# Tuning a minibinder against YceI, side chain by side chain

The starting design was a helical minibinder of 72 residues, and its target was the polyisoprenoid-binding protein YceI from Mucilaginibacter. All structures and changes in binding described here were computed, and none was checked by measurement.

Target sequence: MKRLFFALILLLPAISMAQTKYNVTSSSVTYVVKNLGINTGGGFGGLQTASIVFDKQHLDASSIQATVDVKKLDSGIDSRDEHMKGADFFDVEHYPTITIKSVSFKQKGGNKFVGVFDLTLKATTKRIEIPFTLTDTGSNAVFQGSFKINRMDYGVGGSTLTLSNDVTIAVNIQAAK

Starting binder: SIEEEQEAFAELFDPNVAEAFRGIFAYARRNPNLTRAQVRQVLAENLVPFNVSPEFVEKGFELIVKMHELMQ

Co-folded model of the target and the binder:
């Protein structure tokens, strides 16, 4: 019995699980925090490293990992930046990077998504949700996300009278496919 | 006025320190119920990055206490 019915198993091409790898071309990471009752802020420049594999048709195979270089902190005031890089705030000598690593994604309609990420800041890792959008123009894409953290959860500065615990983070990523 | 005294004081400093004092004075005006210890804490929290001399920190404190007394 030598039926060739199994010989018609087409080698389905390894369907490129359209695991679109995005190459970051520019990025920004900024923050806003209230101090003395007034919104103040700064940034970390762009991403130091990024690995973005994202396909809205295959969210379970998608992943995003990124770091910022804390030494690039820029609040617009050099002495404040030096203080914030010190042991009471970011402690850059021991924790030079802030990292996110994706856990899962959900589509929320259209180009809107929510990602579950592990955020590592100083010695603390916490699981957070980041709502973001992906605007895809064929050869290029823009990822835009915003989320809020409590800085006290990560030991970034102590309890104060004047500096809010809530910090709003904005991330903008321009990428090529 | 106390506001004029606070502004004249702030203008003694470079722009970043002046703006820090202006922010501190405005915050203290909005919070007239701060204790003296809390006023000192507000000054310390917001001036430590600038290494402001103790004499000027104390003058800032005096201007805030004077403002709070006038508001009562």
């Amino acid at each position: 019995m030598k039926r060739l019915f199994f010989a018609l198993i087409l080698l389905l091409p390894a369907i490129s699980m359209a695991q679109t790898k995005y190459n970051v071309t520019s990025s920004s990471v900024t923050y806003v925090v209230k101090n003395l009752g007034i919104n103040t802020g700064g940034g970390f420049g762009g991403l130091q490293t990024a690995s973005i594999v994202f396909d809205k048709q295959h969210l379970d195979a998608s992943s995003i990992q990124a770091t910022v270089d804390v030494k690039k902190l820029d609040s617009g005031i050099d002495s404040r930046d030096e203080h914030m890089k010190g042991a009471d705030f970011f402690d850059v000598e021991h924790y030079p990077t802030i990292t996110i690593k994706s856990v899962s994604f959900k589509q929320k309609g259209g180009n809107k998504f929510v990602g579950v990420f592990d955020l590592t800041l100083k010695a603390t890792t916490k699981r957070i949700e980041i709502p973001f959008t992906l605007t895809d123009t064929g050869s290029n894409a823009v990822f835009q996300g915003s989320f809020k953290i409590n800085r006290m959860d990560y030991g970034v500065g102590g309890s104060t009278l004047t500096l809010s615990n809530d910090v709003t983070i904005a991330v903008n990523i321009q990428a090529a496919k | 006025s106390i506001e004029e005294e606070q502004e004249a004081f702030a203008e003694l400093f470079d722009p970043n320190v002046a703006e820090a004092f202006r922010g501190i004075f405005a915050y203290a005006r909005r919070n007239p119920n701060l204790t003296r210890a809390q006023v000192r804490q507000v000054l310390a929290e917001n001036l430590v990055p600038f290494n402001v001399s103790p004499e000027f920190v104390e003058k800032g404190f005096e201007l805030i206490v004077k403002m709070h007394e006038l508001m009562q």

The binder met YceI through its second and third helices. From helix 2, Ile24, Tyr27 and Arg30 gathered around the target's loop residue Leu36. From helix 3, Gln38, Gln41, Val42, Glu45 and Asn46 lined the target loop running from Thr160 through Leu161 to Thr162. Further along, the binder's Pro49 met the target's Ser79 and His83, while its Asn16 and Phe50 rested against the target's Ile77.

A script chose the mutations, making each set on the baseline, the best design up to that point.

## Round 1: Position 14

With asparagine in place of Asp14, predicted binding resembled that of the baseline. The mutation removed a negative charge from a binder loop, but neither side chain made steady contact with YceI. The baseline was kept.

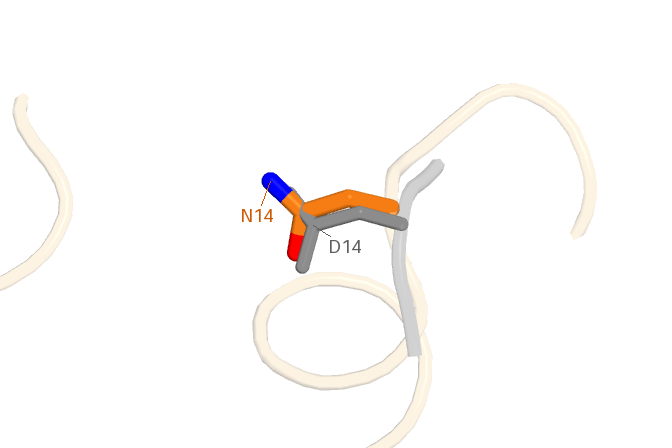
Asparagine in place of Asp14, with the old side chain gray and the new one orange; target residues, blue in the close-ups, are too distant to appear here. Only one of the repeated predictions is pictured each time, with dashes for its possible hydrogen bonds; only those that persist from model to model count as bonds in the text.

## Round 2: Positions 23, 24 and 30

For phenylalanine in place of Gly23, methionine in place of Ile24 and tyrosine in place of Arg30, the computed verdict was much worse. Gly23 had grazed the target's Leu36, Ile24 had pressed against it, and Arg30 had hydrogen-bonded to its backbone. The variant could not be placed reliably. Crowding around Leu36 or loss of that bond may have been responsible, but no single mutation could be blamed.

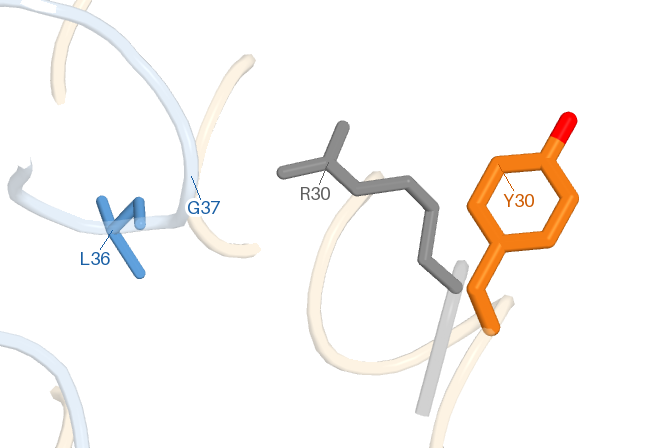
Tyrosine in place of Arg30, beside the target's Leu36 and Gly37.

## Round 3: Positions 27, 42 and 62

Given phenylalanine in place of Tyr27, alanine in place of Val42 and lysine in place of Glu62, the design ended up a stronger predicted binder. Phe27 gave up tyrosine's hydrogen bond to the backbone of the target's Leu161, but nestled against that leucine while keeping Leu36 and Thr162. Ala42 only brushed Leu161 and Thr162, where valine had sat firmly, and position 62 stayed clear of the target. The binder's Phe50 also gained contact with Ser79.

A nonpolar ring between two leucines made chemical sense, although the credit could not be divided. All three mutations entered the baseline.

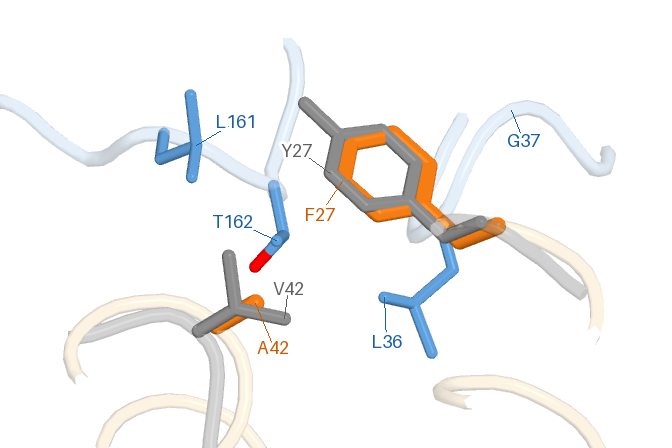
Phenylalanine in place of Tyr27 and alanine in place of Val42, with the target's Leu36, Gly37, Leu161 and Thr162.

## Round 4: Position 50

When tyrosine was introduced in place of Phe50, the modelled complex was far weaker. The ring still touched the target's Ile77 but lost Ser79. Tyrosine adds only a hydroxyl, so the site probably had either no room or no bonding partner for that group.

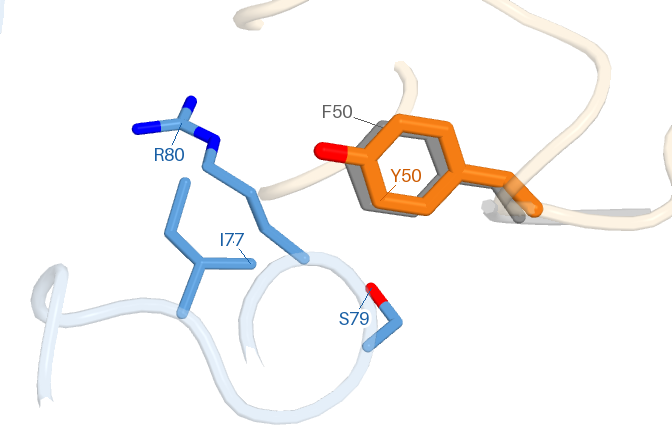
Tyrosine in place of Phe50, near the target's Ile77, Ser79 and Arg80.

## Round 5: Positions 34, 41 and 42

Phenylalanine in place of Leu34, isoleucine in place of Gln41 and glutamate in place of Ala42 together appeared highly detrimental to predicted binding. All three original residues had bordered the target's Leu161, with Gln41 in firm contact. No dependable arrangement of the complex emerged. A larger, charged side chain at 42 may have suited this hydrophobic neighbor poorly, though it was not tested alone.

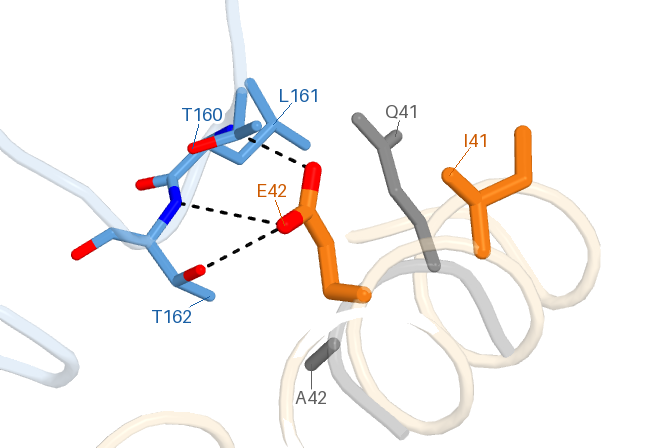
Glutamate in place of Ala42 and isoleucine in place of Gln41, beside the target's Thr160, Leu161 and Thr162.

## Round 6: Positions 34, 38 and 41

The computed effect of isoleucine in place of Leu34, tyrosine in place of Gln38 and arginine in place of Gln41 was strongly negative. Tyr38 and Arg41 still lay against the target's Leu161, while Ile34 lost leucine's slight touch there.

Elsewhere, the binder's Asn16 gained a hydrogen bond, and its Glu19 a salt bridge, to the target's Arg80. However, Phe27 lost the target's Thr162, Asn46 lost Leu36, and Phe50 lost Ile77. The binder had apparently shifted, and the new polar links seemed poor compensation for the lost packing.

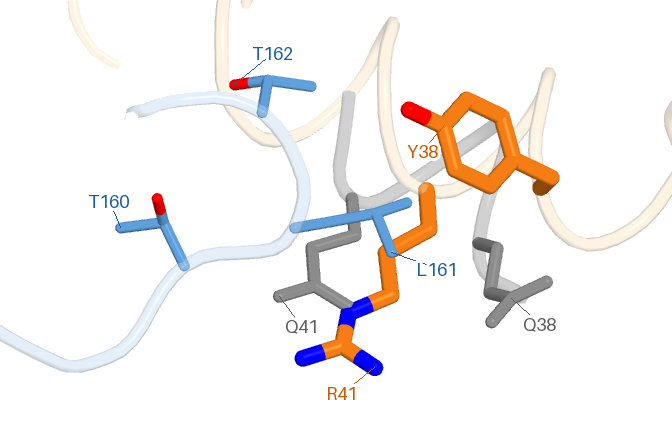
Tyrosine in place of Gln38 and arginine in place of Gln41, along the target's Thr160, Leu161 and Thr162.

## Round 7: Position 24

With threonine in place of Ile24, predicted binding trailed that of the baseline. Isoleucine had sat snugly against the target's Leu36, which the smaller, more polar threonine scarcely reached. The binder's Phe27 picked up the target's Gly37, and Pro49 picked up Arg80, but these apparently did not replace the hydrophobic contact.

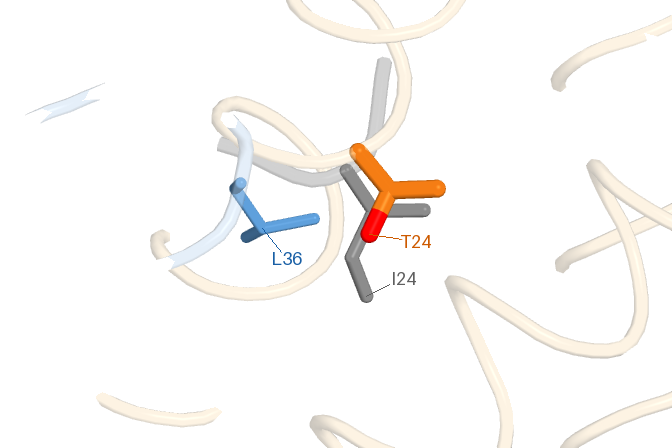
Threonine in place of Ile24, beside the target's Leu36.

## Round 8: Position 50

For methionine in place of Phe50, the prediction was weaker binding. Phenylalanine had covered the target's Ile77 and Ser79, whereas methionine lost Ile77 and only skimmed Ser79. Being hydrophobic was not enough, which suggested that the ring's broad, rigid shape mattered.

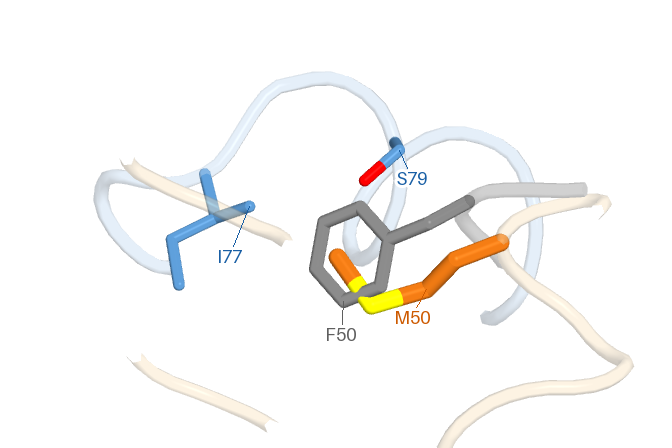
Methionine in place of Phe50, with the target's Ile77 and Ser79.

## Round 9: Position 49

Swapping in methionine in place of Pro49 produced a stronger predicted binder. In the baseline, proline had leaned only on the target's His83. Methionine lay across Ser79, Arg80 and His83, probably because its long, flexible side chain could follow the surface of that target helix. Met49 joined the baseline.

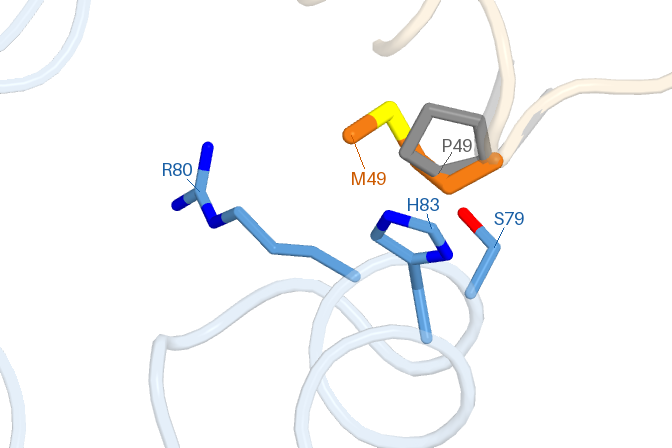
Methionine in place of Pro49, against the target's Ser79, Arg80 and His83.

## Round 10: Position 42

Once tryptophan stood in place of Ala42, the computed association was much weaker. Alanine had only lightly touched the target's Leu161 and Thr162, and the variant had no trustworthy placement. Light contact need not mean spare room: the large indole probably did not fit.

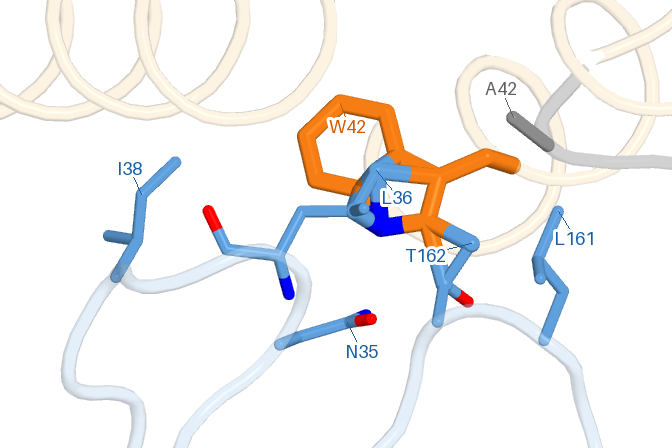
Tryptophan in place of Ala42, among the target's Asn35, Leu36, Ile38, Leu161 and Thr162.

## Round 11: Positions 41, 46 and 48

Serine in place of Gln41, isoleucine in place of Asn46 and leucine in place of Val48 appeared very harmful to modelled binding. Gln41 had contacted the target's Leu161 and Val48 its His83, while Asn46 had hydrogen-bonded to Asn35 and Thr162. The variant's position was uncertain. Isoleucine's side chain cannot form those bonds, making it a plausible but unproven cause.

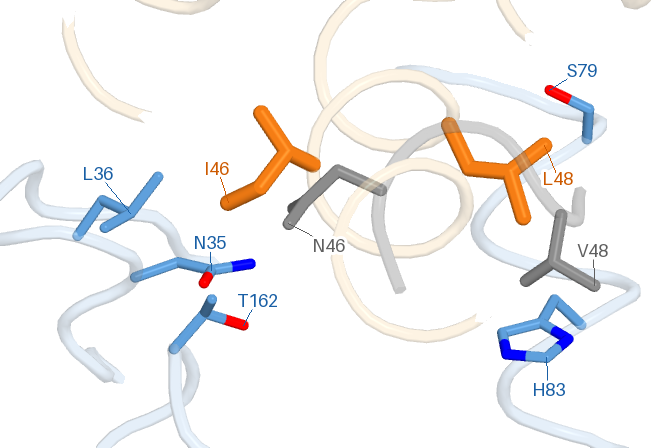
Isoleucine in place of Asn46 and leucine in place of Val48, with the target's Asn35, Leu36, Ser79, His83 and Thr162.

## Round 12: Position 45

The predicted effect of leucine in place of Glu45 was negative. Glutamate had lain against the target's Thr160 and Leu161, hydrogen-bonding to the backbone of Leu161 and to both the backbone and side chain of Thr162. Leucine kept only the Thr160 contact, and the binder's Gln41 also lost Leu161. The carboxylate had likely anchored this loop.

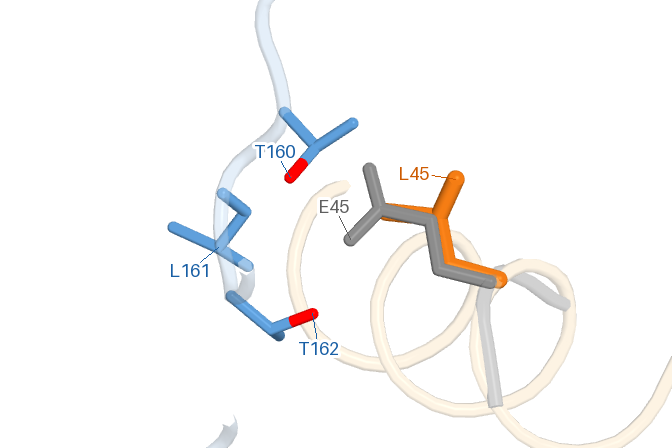
Leucine in place of Glu45, beside the target's Thr160, Leu161 and Thr162.

## Round 13: Position 42

With tyrosine in place of Ala42, computed binding fell far behind that of the baseline. As with tryptophan, no reliable complex was found, reinforcing the inference that the space beside the target's Leu161 and Thr162 was too tight for a ring.

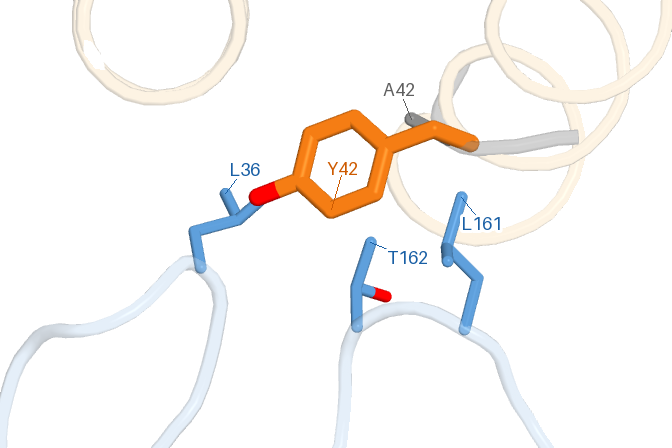
Tyrosine in place of Ala42, laid onto the earlier design's pose near the target's Leu36, Leu161 and Thr162.

## Round 14: Position 50

For arginine in place of Phe50, the predicted result was far worse. Phenylalanine's fit against the target's Ile77 and Ser79 gave way to an uncertain placement. A flexible, charged side chain was presumably a poor substitute for a nonpolar ring beside isoleucine.

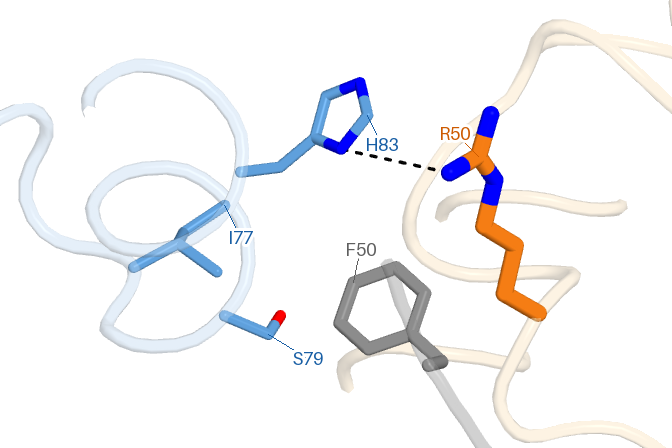
Arginine in place of Phe50, near the target's Ile77, Ser79 and His83.

## Round 15: Position 14

With asparagine in place of Asp14, now on the baseline containing Met49, the design came out a stronger predicted binder. Neither residue touched YceI steadily, so the contacts did not explain the gain. Asn14 was carried forward, though its neutral showing in round 1 argued against drawing a general rule.

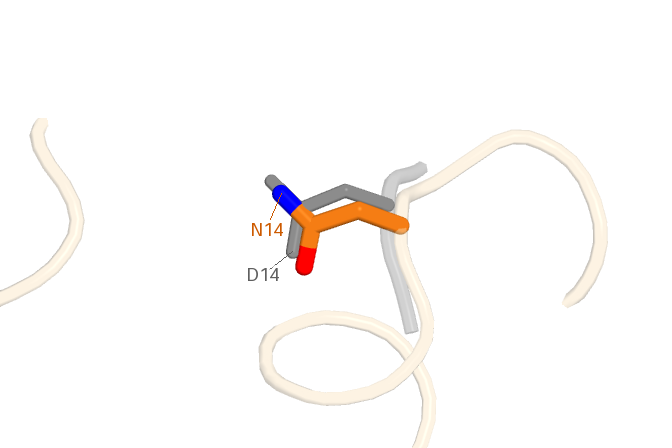
Asparagine in place of Asp14, with no target residue near enough to draw.

## Round 16: Position 46

When glutamine went in place of Asn46, the modelled complex was much weaker. Glutamine kept the hydrogen bonds to the target's Asn35 and Thr162 and the contact with Leu36, and also pressed against Thr162. However, the binder's Phe27 lost the target's Leu161. The extra methylene may have nudged that loop away from the ring.

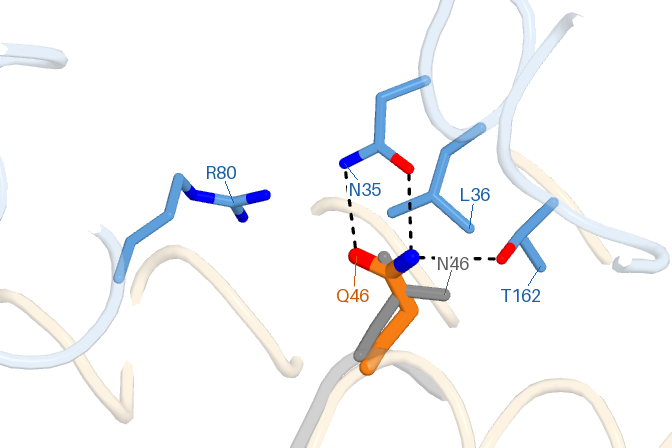
Glutamine in place of Asn46, with the target's Asn35, Leu36, Arg80 and Thr162.

## Round 17: Position 45

Arginine in place of Glu45 appeared severely detrimental to predicted binding. Like leucine, it retained only the target's Thr160. The binder's Leu34 gained contact with the target's Leu161, and Gln41 traded packing there for a backbone hydrogen bond. Arginine donates hydrogen bonds, whereas this loop seemed to need an acceptor.

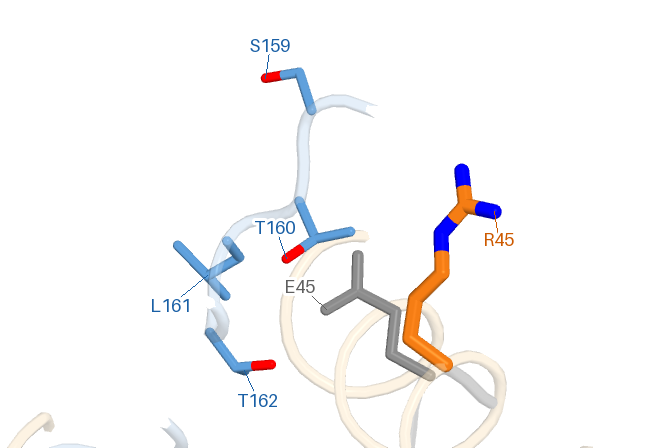
Arginine in place of Glu45, along the target's Ser159, Thr160, Leu161 and Thr162.

## Round 18: Position 27

The computed effect of isoleucine in place of Phe27 was sharply negative. The ring had spanned the target's Leu36, Leu161 and Thr162, and the variant could not be positioned with confidence. The shorter, branched isoleucine probably could not bridge the two loops.

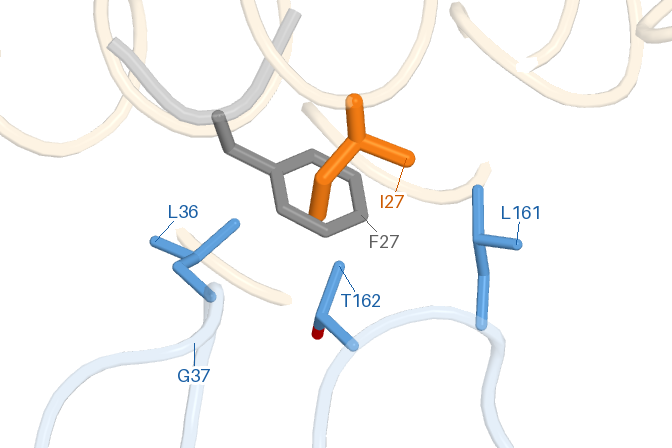
Isoleucine in place of Phe27, with the target's Leu36, Gly37, Leu161 and Thr162.

## The resulting design and what YceI asks of a binder

The best design came from round 15 and carried Asn14, Phe27, Ala42, Met49 and Lys62. It had a confidently modelled interface and was predicted to bind far better than the starting design.

Final binder: SIEEEQEAFAELFNPNVAEAFRGIFAFARRNPNLTRAQVRQALAENLVMFNVSPEFVEKGFKLIVKMHELMQ

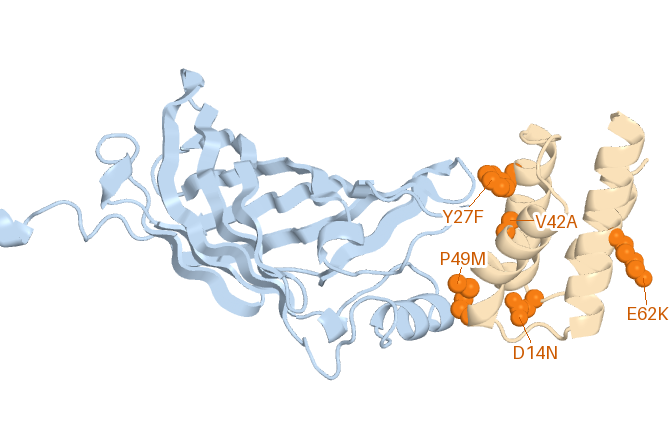
The whole final complex, with the target pale blue, the binder pale orange and the side chains that differ from the start as orange spheres.

The predictions favored hydrophobic side chains of particular shapes: isoleucine at binder position 24 against the target's Leu36, an aromatic ring at 27 between Leu36 and Leu161, methionine at 49 along the helix bearing His83, and phenylalanine at 50 over Ile77 and Ser79. They also favored precise polar partners, with Glu45 holding the target's Leu161 and Thr162, and Asn46 linking its Asn35 and Thr162. The binder's Arg30, Gln38, Gln41 and Val48 contributed contacts but were never varied alone.

The predictions argued against bulk at 42, a smaller polar residue at 24, loss of the ring at 27 or the carboxylate at 45, a longer amide at 46, and all the replacements tried for Phe50, even one that added only a hydroxyl.